Reading mutations in a minibinder against Minor capsid protein

The target is Minor capsid protein, with this sequence: MQLSLYPKDPVNPTSITLNQKTATGQVGATKQLTASVEPSDADDKTVNWKSSADEVAKVDDTGLVTLVTAGHATITATTTNGLEATCAVTVSEAS

The starting binder has this sequence: SSNLSARERRILRRIQRIIIRLQDINGAINTAISRALQRTSSRRLRRILRRLRDIADAIDEIFSRIFRFIDRLLA

Here is the predicted structure of the unmutated complex.
């Protein structure tokens, strides 16, 4: 049990950004998305990843996107306190 | 939507592949900027880095628009 002499409140994330807001590529390729959570000393910088259409583009728990089928998908990164950043992915056929 | 010759389609696809590579490089630049932000406490330098990241985001959008325009031509 911590007493009142210790920090009372956590440092919460205030923003999340992705290194790409859009991504393009061909079926079979991968793209690594990188999330940046601020402030740098936030206590919980965990990021959860999801895709709007796994059949078009899948994303794993590290932000690695696999391009599966031609089409469009939105990849969303979310902090535990609900901040979001997105990447609009366009997948095209290989030549 | 199918009025393009096979040669014209090949040229447009080559342009798209170049755009993909440029967008990937720009993403790597964005990542480097974000890593620098994590390592610096200078208020002035952080402001500059955030502006550079805004520029990288704008460049990303331009590449995506060029790609989508070509995609519509090929549709």
């Amino acid at each position: 049990m911590q007493l009142s002499l210790y920090p009372k409140d956590p440092v919460n994330p205030t923003s999340i950004t992705l290194n790409q807001k859009t991504a393009t590529g061909q079926v079979g390729a991968t793209k690594q998305l990188t999330a940046s959570v601020e402030p740098s000393d936030a206590d919980d910088k965990t990021v959860n990843w999801k895709s709007s259409a796994d059949e078009v583009a899948k994303v794993d728990d590290t932000g690695l996107v696999t391009l599966v089928t031609a089409g469009h998908a939105t990849i969303t990164a979310t902090t535990t306190n609900g901040l979001e950043a997105t990447c609009a992915v366009t997948v095209s056929e290989a030549s | 939507s199918s009025n393009l010759s096979a040669r014209e389609r090949r040229i447009l696809r080559r342009i798209q592949r170049i755009i993909i590579r440029l967008q990937d490089i720009n993403g790597a630049i964005n990542t480097a900027i974000s890593r620098a932000l994590q390592r610096t406490s200078s208020r002035r330098l952080r402001r500059i880095l955030r502006r550079l990241r805004d520029i990288a985001d704008a460049i990303d959008e331009i590449f995506s628009r060029i790609f989508r325009f070509i995609d519509r031509l090929l549709a």

Every structure and every change in binding described here is computed, not measured.

1. If S to T at position 64 goes into the binder, is the complex predicted to be more or less stable? Far more stable. In the binder's second helix, S64 rests against target T22. T64 keeps that contact, hydrogen bonds to T22 and reaches target T24. Threonine probably suits this spot because it adds a methyl group for packing while keeping a hydroxyl close to the helix. Elsewhere, binder R13, I20 and R46 gain contacts with target S95, Q26 and E38, respectively, while binder D24 loses its packing against target K31. This mutant becomes the best design so far.

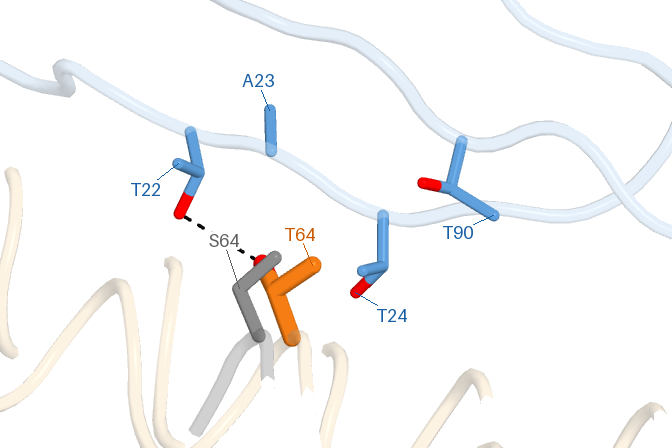
S to T at position 64, with the old side chain in gray, the new one in orange, and target T22, A23, T24 and T90 in blue. The close-ups each come from a single predicted structure, whose polar contacts are dashed; the discussion ignores those that don't recur across predictions.

2. Is R to A at position 13 predicted to improve on the best design so far? No, the two are roughly equal. R13, in the first helix, lies against target S95, which alanine only grazes. Binder R50 also loses its salt bridge to target E38. Neither contact seems to contribute much, and the mutation is not carried forward.

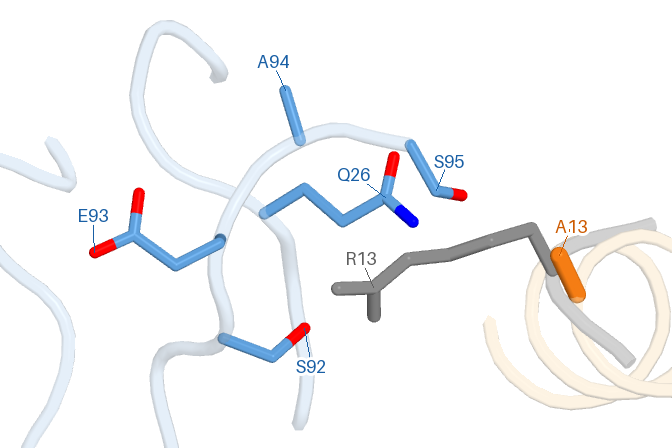
R to A at position 13, near target Q26, S92, E93 and S95.

3. How does predicted binding shift, if at all, with D to Y at position 71? It shifts sharply downward. Near the end of the second helix, D71 hardly reaches target T90 and S92. Tyrosine settles against S92, and binder D60 gains contact with target T22. These gains do not explain the decline, though the ring may be too bulky for this edge of the interface. The mutation is dropped.

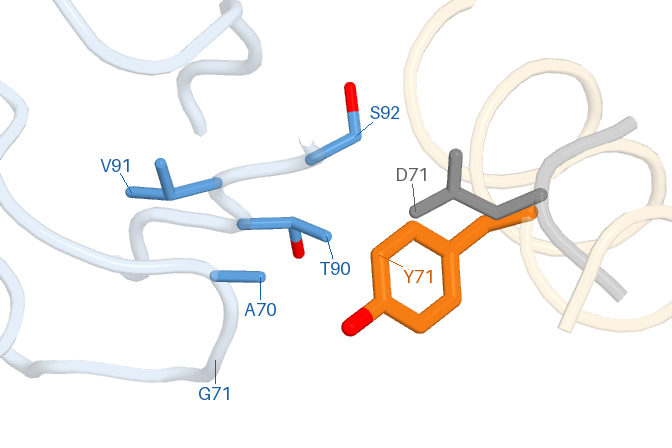
D to Y at position 71, near target T90, V91 and S92.

4. Would swapping the best design so far for the mutant with I to L at position 20 improve predicted binding? No, it is a major setback. From the first helix, I20 lies across target T24, G25 and Q26. With leucine, the binder cannot be placed reliably on the target. Both side chains are hydrophobic and equal in size, so the fit to this strand may depend on isoleucine branching closer to the backbone. I20 stays.

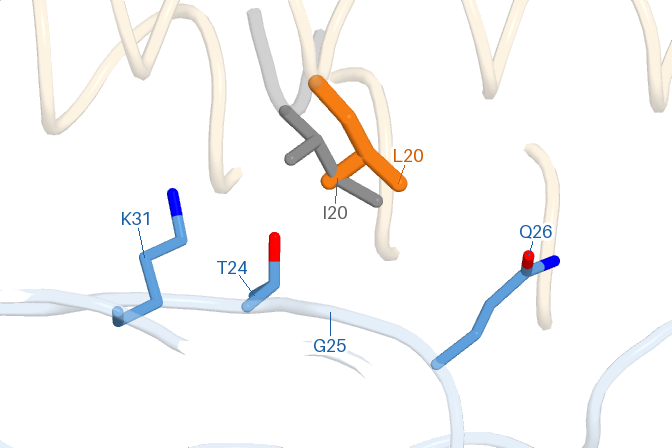
I to L at position 20, with target T24, G25, Q26 and K31.

5. Is the mutant with Q to R at position 23 worth synthesizing for tighter binding? No, it is predicted to bind far worse. Q23, in the first helix, hydrogen bonds to the backbone of target T22 and T24 and to the T24 side chain, and it touches target A23. The mutant yields no trustworthy bound arrangement. An amide can both donate and accept hydrogen bonds along a strand, a role that the longer, charged arginine probably cannot fill. Q23 is kept.

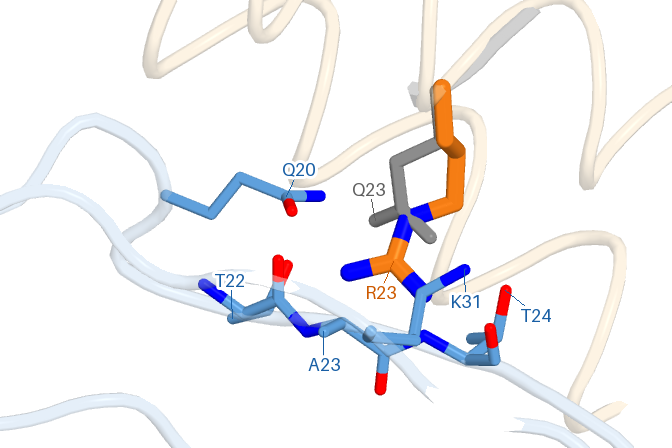
Q to R at position 23, laid onto the earlier design's pose, with target Q20, T22, A23 and T24.

6. If T to Y at position 64 goes in, is the modelled complex more or less stable? Less stable. Tyrosine still touches target T22, but gives up threonine's hydrogen bond to it and the contact with target T24. Binder I20 also leaves target G25 and Q26, and binder R13 leaves target S95, suggesting that the large ring nudges the first helix away. T64 remains.

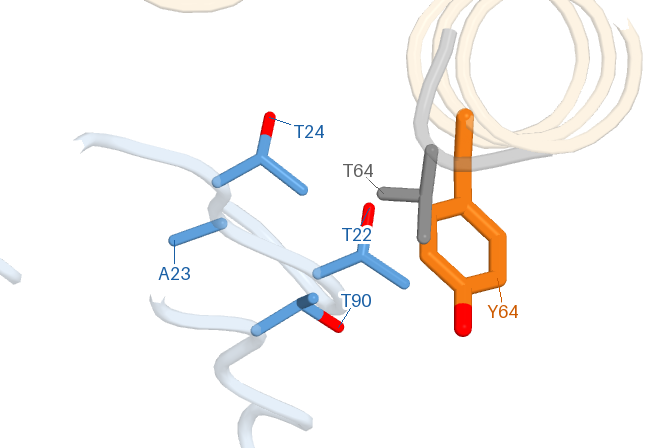
T to Y at position 64, with target T22, A23, T24 and T90.

7. Is Q to R at position 16 a predicted improvement on the best design so far? No, it is a large step backward. Q16, in the first helix, only brushes target Q26 and S92, and arginine makes similarly faint contact with target Q26 and S95. Nearby, binder I20 loses target G25 and binder Q23 loses target A23. The harm may be indirect, since the contacts at position 16 explain little. Q16 is retained.

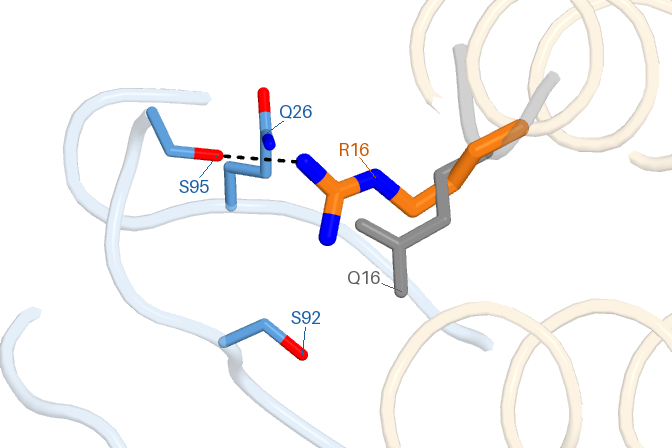
Q to R at position 16, near target Q26, S92 and S95.

8. Which way, if any, does computed binding move with R to E at position 13? It moves downward. Glutamate rests against target S95 just as arginine does, and binder D60 gains contact with target T22, so lost contacts are not the explanation. Since alanine is tolerated here, the likelier problem is the negative charge, which nearby target E93 could repel. R13 stays.

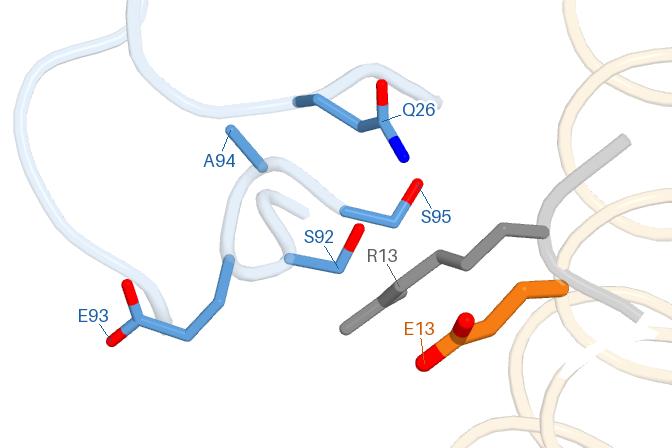
R to E at position 13, near target Q26, S92, E93 and S95.

9. Would switching to the mutant with G to Q at position 27 improve expected binding? No, it is a severe setback. G27, in the first helix, sits just within reach of the target loop at N19 and Q20. With glutamine, no dependable placement of the binder emerges. Glycine probably lets the helix approach this loop more closely than a long side chain allows. G27 is kept.

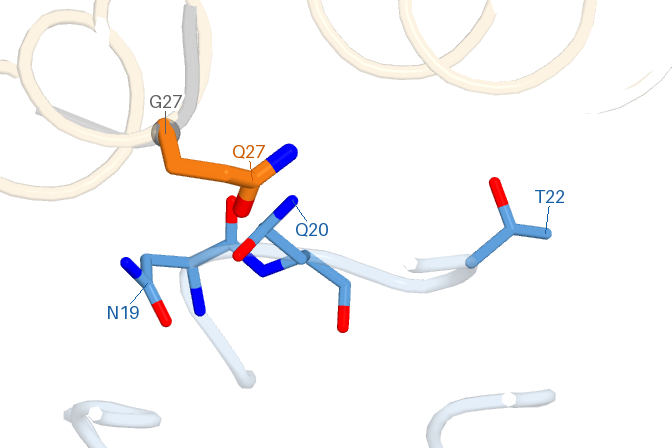
G to Q at position 27, laid onto the earlier design's pose, with target N19, Q20 and T22.

10. If the goal is tighter binding, is L to F at position 37 worth making? Probably not, as predicted binding looks unchanged. Late in the first helix, L37 scarcely meets target E38, whereas phenylalanine lies against it. Binder Q38 gains a hydrogen bond to that glutamate, but binder R50 loses its salt bridge to it, and binder D60 loses a hydrogen bond to target T22. The gains and losses may cancel. L37 remains.

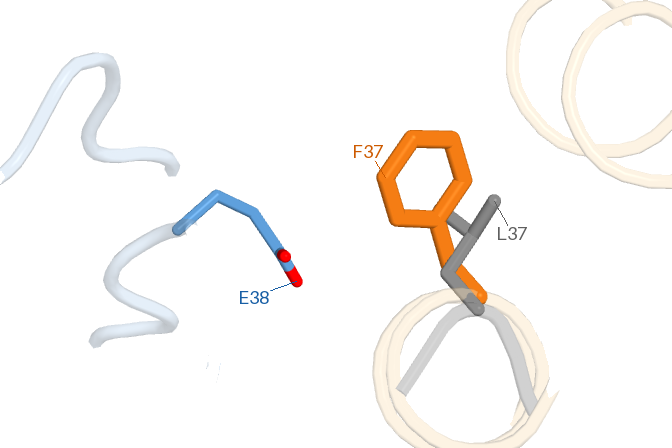
L to F at position 37, beside target E38.

11. If D to I at position 71 goes into the binder, is the complex expected to be more or less stable? More stable. Where aspartate only skims target T90 and S92, isoleucine rests on S92, and the backbone of binder Q23 gains a hydrogen bond to target Q20. Tyrosine also reaches S92 yet fares badly, so the advantage probably lies in a compact hydrophobic shape. This mutant, carrying both T64 and I71, becomes the best design so far.

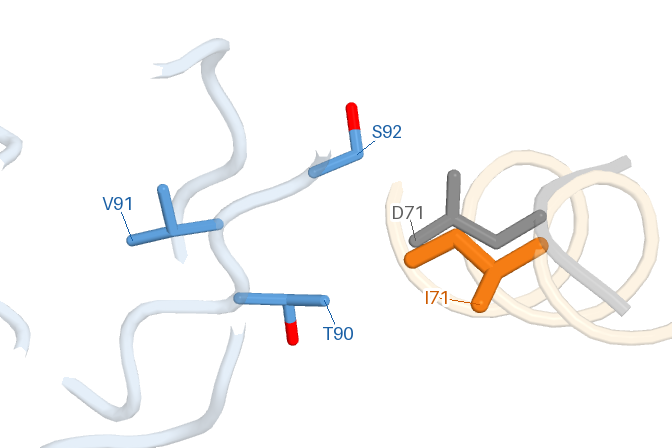
D to I at position 71, near target T90, V91 and S92.

12. Is Q to H at position 23 predicted to improve on the best design so far? No, it is a step backward. Histidine lies along target T22, A23 and T24 and hydrogen bonds to both threonines, but the bonds to target Q20 and the T24 backbone disappear. Binder Q38 and R68 also lose contacts with target S36 and T90, respectively, although binder D24 gains packing against target K31. The rigid ring seems to match this strand less well than the flexible amide. Q23 stays.

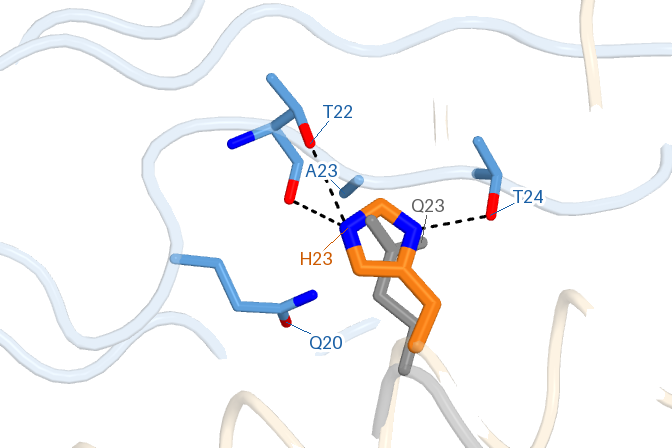
Q to H at position 23, with target Q20, T22, A23 and T24.

13. How does predicted binding shift, if at all, with N to T at position 30? It shifts downward. N30, in the first helix, lies against target N19 and hydrogen bonds to its backbone. Threonine keeps the contact but loses the bond, probably because its hydroxyl cannot reach as far as the amide. Binder D60 also loses its bond to the backbone of target T22. N30 is retained.

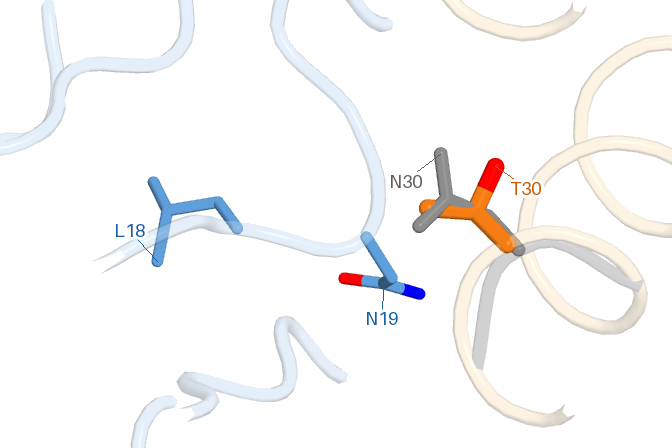
N to T at position 30, with target L18 and N19.

14. Would adopting G to A at position 27 improve modelled binding? No, it is a lateral change. In the best design so far, the backbone of G27 hydrogen bonds to target N19. Alanine instead touches target Q20, while binder Q23 loses contacts with target Q20, T22 and A23. The new packing may offset those losses, and there appears to be room for a methyl group, though not for glutamine. G27 remains.

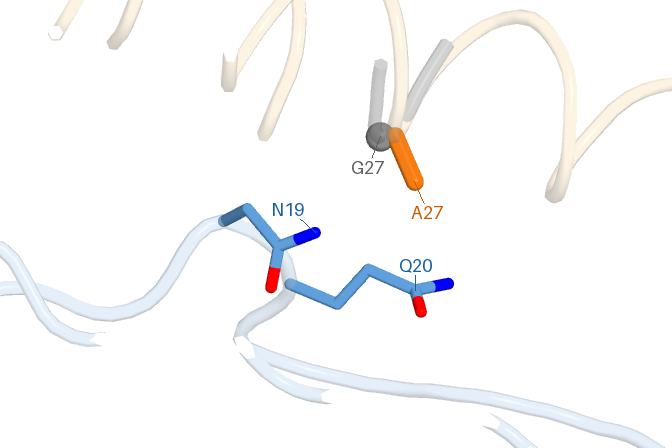
G to A at position 27, with target N19 and Q20.

15. Is the mutant with N to D at position 30 worth synthesizing for tighter binding? No, it is expected to bind much worse. The binder takes up a different pose, in which D30 has left target N19 and only grazes target T24 and G25. Aspartate is close to asparagine in shape, but its charged side chain cannot donate a hydrogen bond. Together with the threonine result, this suggests that the N19 backbone needs a well-placed donor. N30 stays.

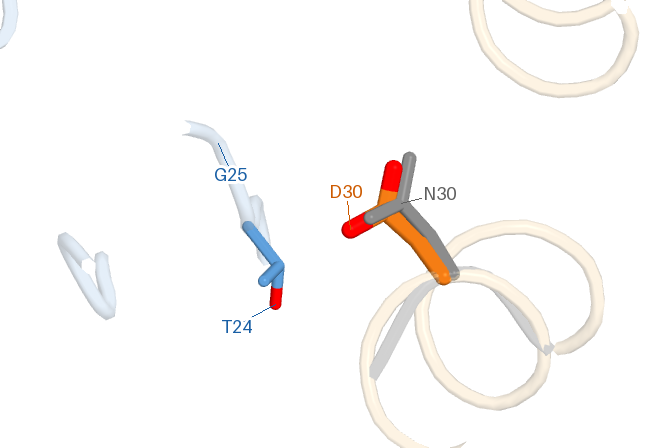
N to D at position 30, with the old binder laid onto the new pose, near target T24 and G25.

16. If T to Q at position 64 goes in, is the computed complex more or less stable? Far less stable. Like tyrosine, glutamine touches target T22 but loses the hydrogen bond to it and the contact with target T24. Binder R13 and F67 lose their packing against target S95 and S92, respectively. Binder Q23 trades a bond to target Q20 for one to T22, and binder T31 meets target T34. Polarity alone seems insufficient here without threonine's short, branched shape. T64 is kept.

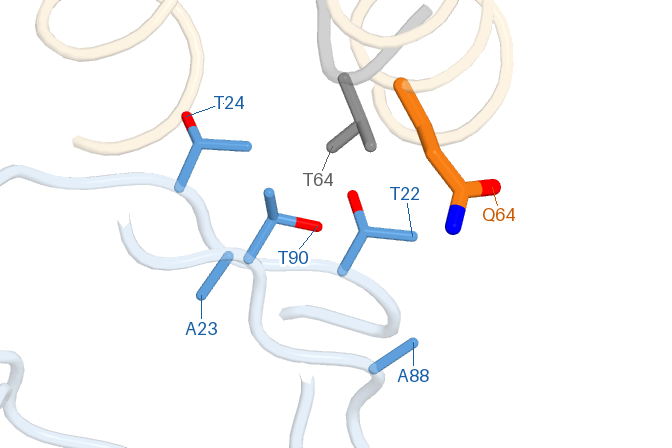
T to Q at position 64, with target T22, T24, A88 and T90.

17. Is D to E at position 57 a predicted improvement on the best design so far? No, it is a long step backward. D57, in the second helix, lies against target K21 and forms a salt bridge with it. Glutamate has the same charge but hardly contacts the lysine, so its extra length probably misplaces the carboxylate. Binder G27 and T31 also lose hydrogen bonds to target N19, and binder R50 loses its salt bridge to target E38. D57 remains.

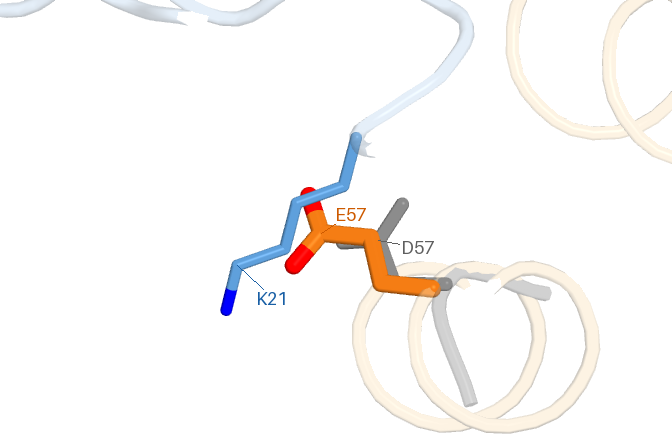
D to E at position 57, beside target K21.

18. Which way, if any, does predicted binding move with D to A at position 60? It moves steeply downward. D60, in the second helix, rests on target T22 and hydrogen bonds to its backbone. Alanine's side chain cannot make that bond, and the mutant's position on the target is too uncertain to interpret. The aspartate probably helps anchor the helix at the start of this strand. D60 stays.

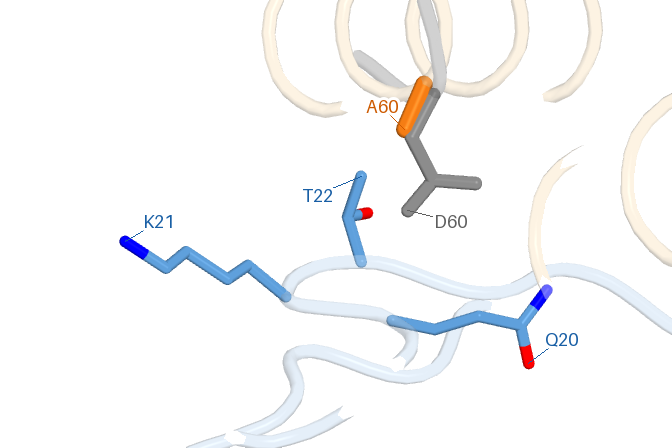
D to A at position 60, laid onto the earlier design's pose, with target Q20, K21 and T22.

The best design overall comes from mutant 11 and combines S to T at position 64 with D to I at position 71. It is predicted to bind far better than the starting design, and its interface is modelled with confidence.

Its sequence is: SSNLSARERRILRRIQRIIIRLQDINGAINTAISRALQRTSSRRLRRILRRLRDIADAIDEIFTRIFRFIIRLLA

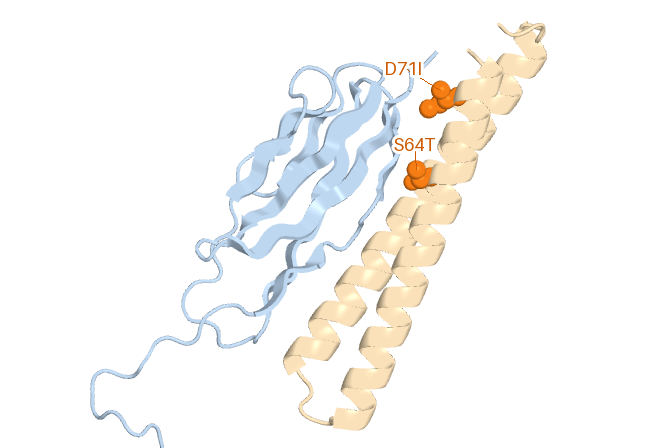
The whole final complex, with the target in pale blue, the binder in pale orange, and the changed side chains T64 and I71 as orange spheres.

The predictions favor a binder that closely matches the target's loop and strand from N19 to Q26, including its backbone. On the binder's first helix, that means isoleucine at 20 for packing, glutamine at 23 for hydrogen bonds along the strand, glycine or alanine at 27 for a close approach, and asparagine at 30 for the backbone of target N19. On the second helix, they favor aspartate at 57 for target K21, aspartate at 60 for the backbone of target T22, threonine at 64 against target T22 and T24, and a compact hydrophobic residue such as isoleucine at 71 against target S92.

Binder positions 13 and 37 look more forgiving, although a negative charge at 13 is disfavored. The predictions also argue against long or bulky side chains at 27 and 64, tyrosine at 71, arginine at 16 or 23, and histidine at 23. Even conservative mutations call for care: leucine at 20, aspartate at 30 and glutamate at 57 each closely resemble the residue they replace, yet each sharply weakens predicted binding.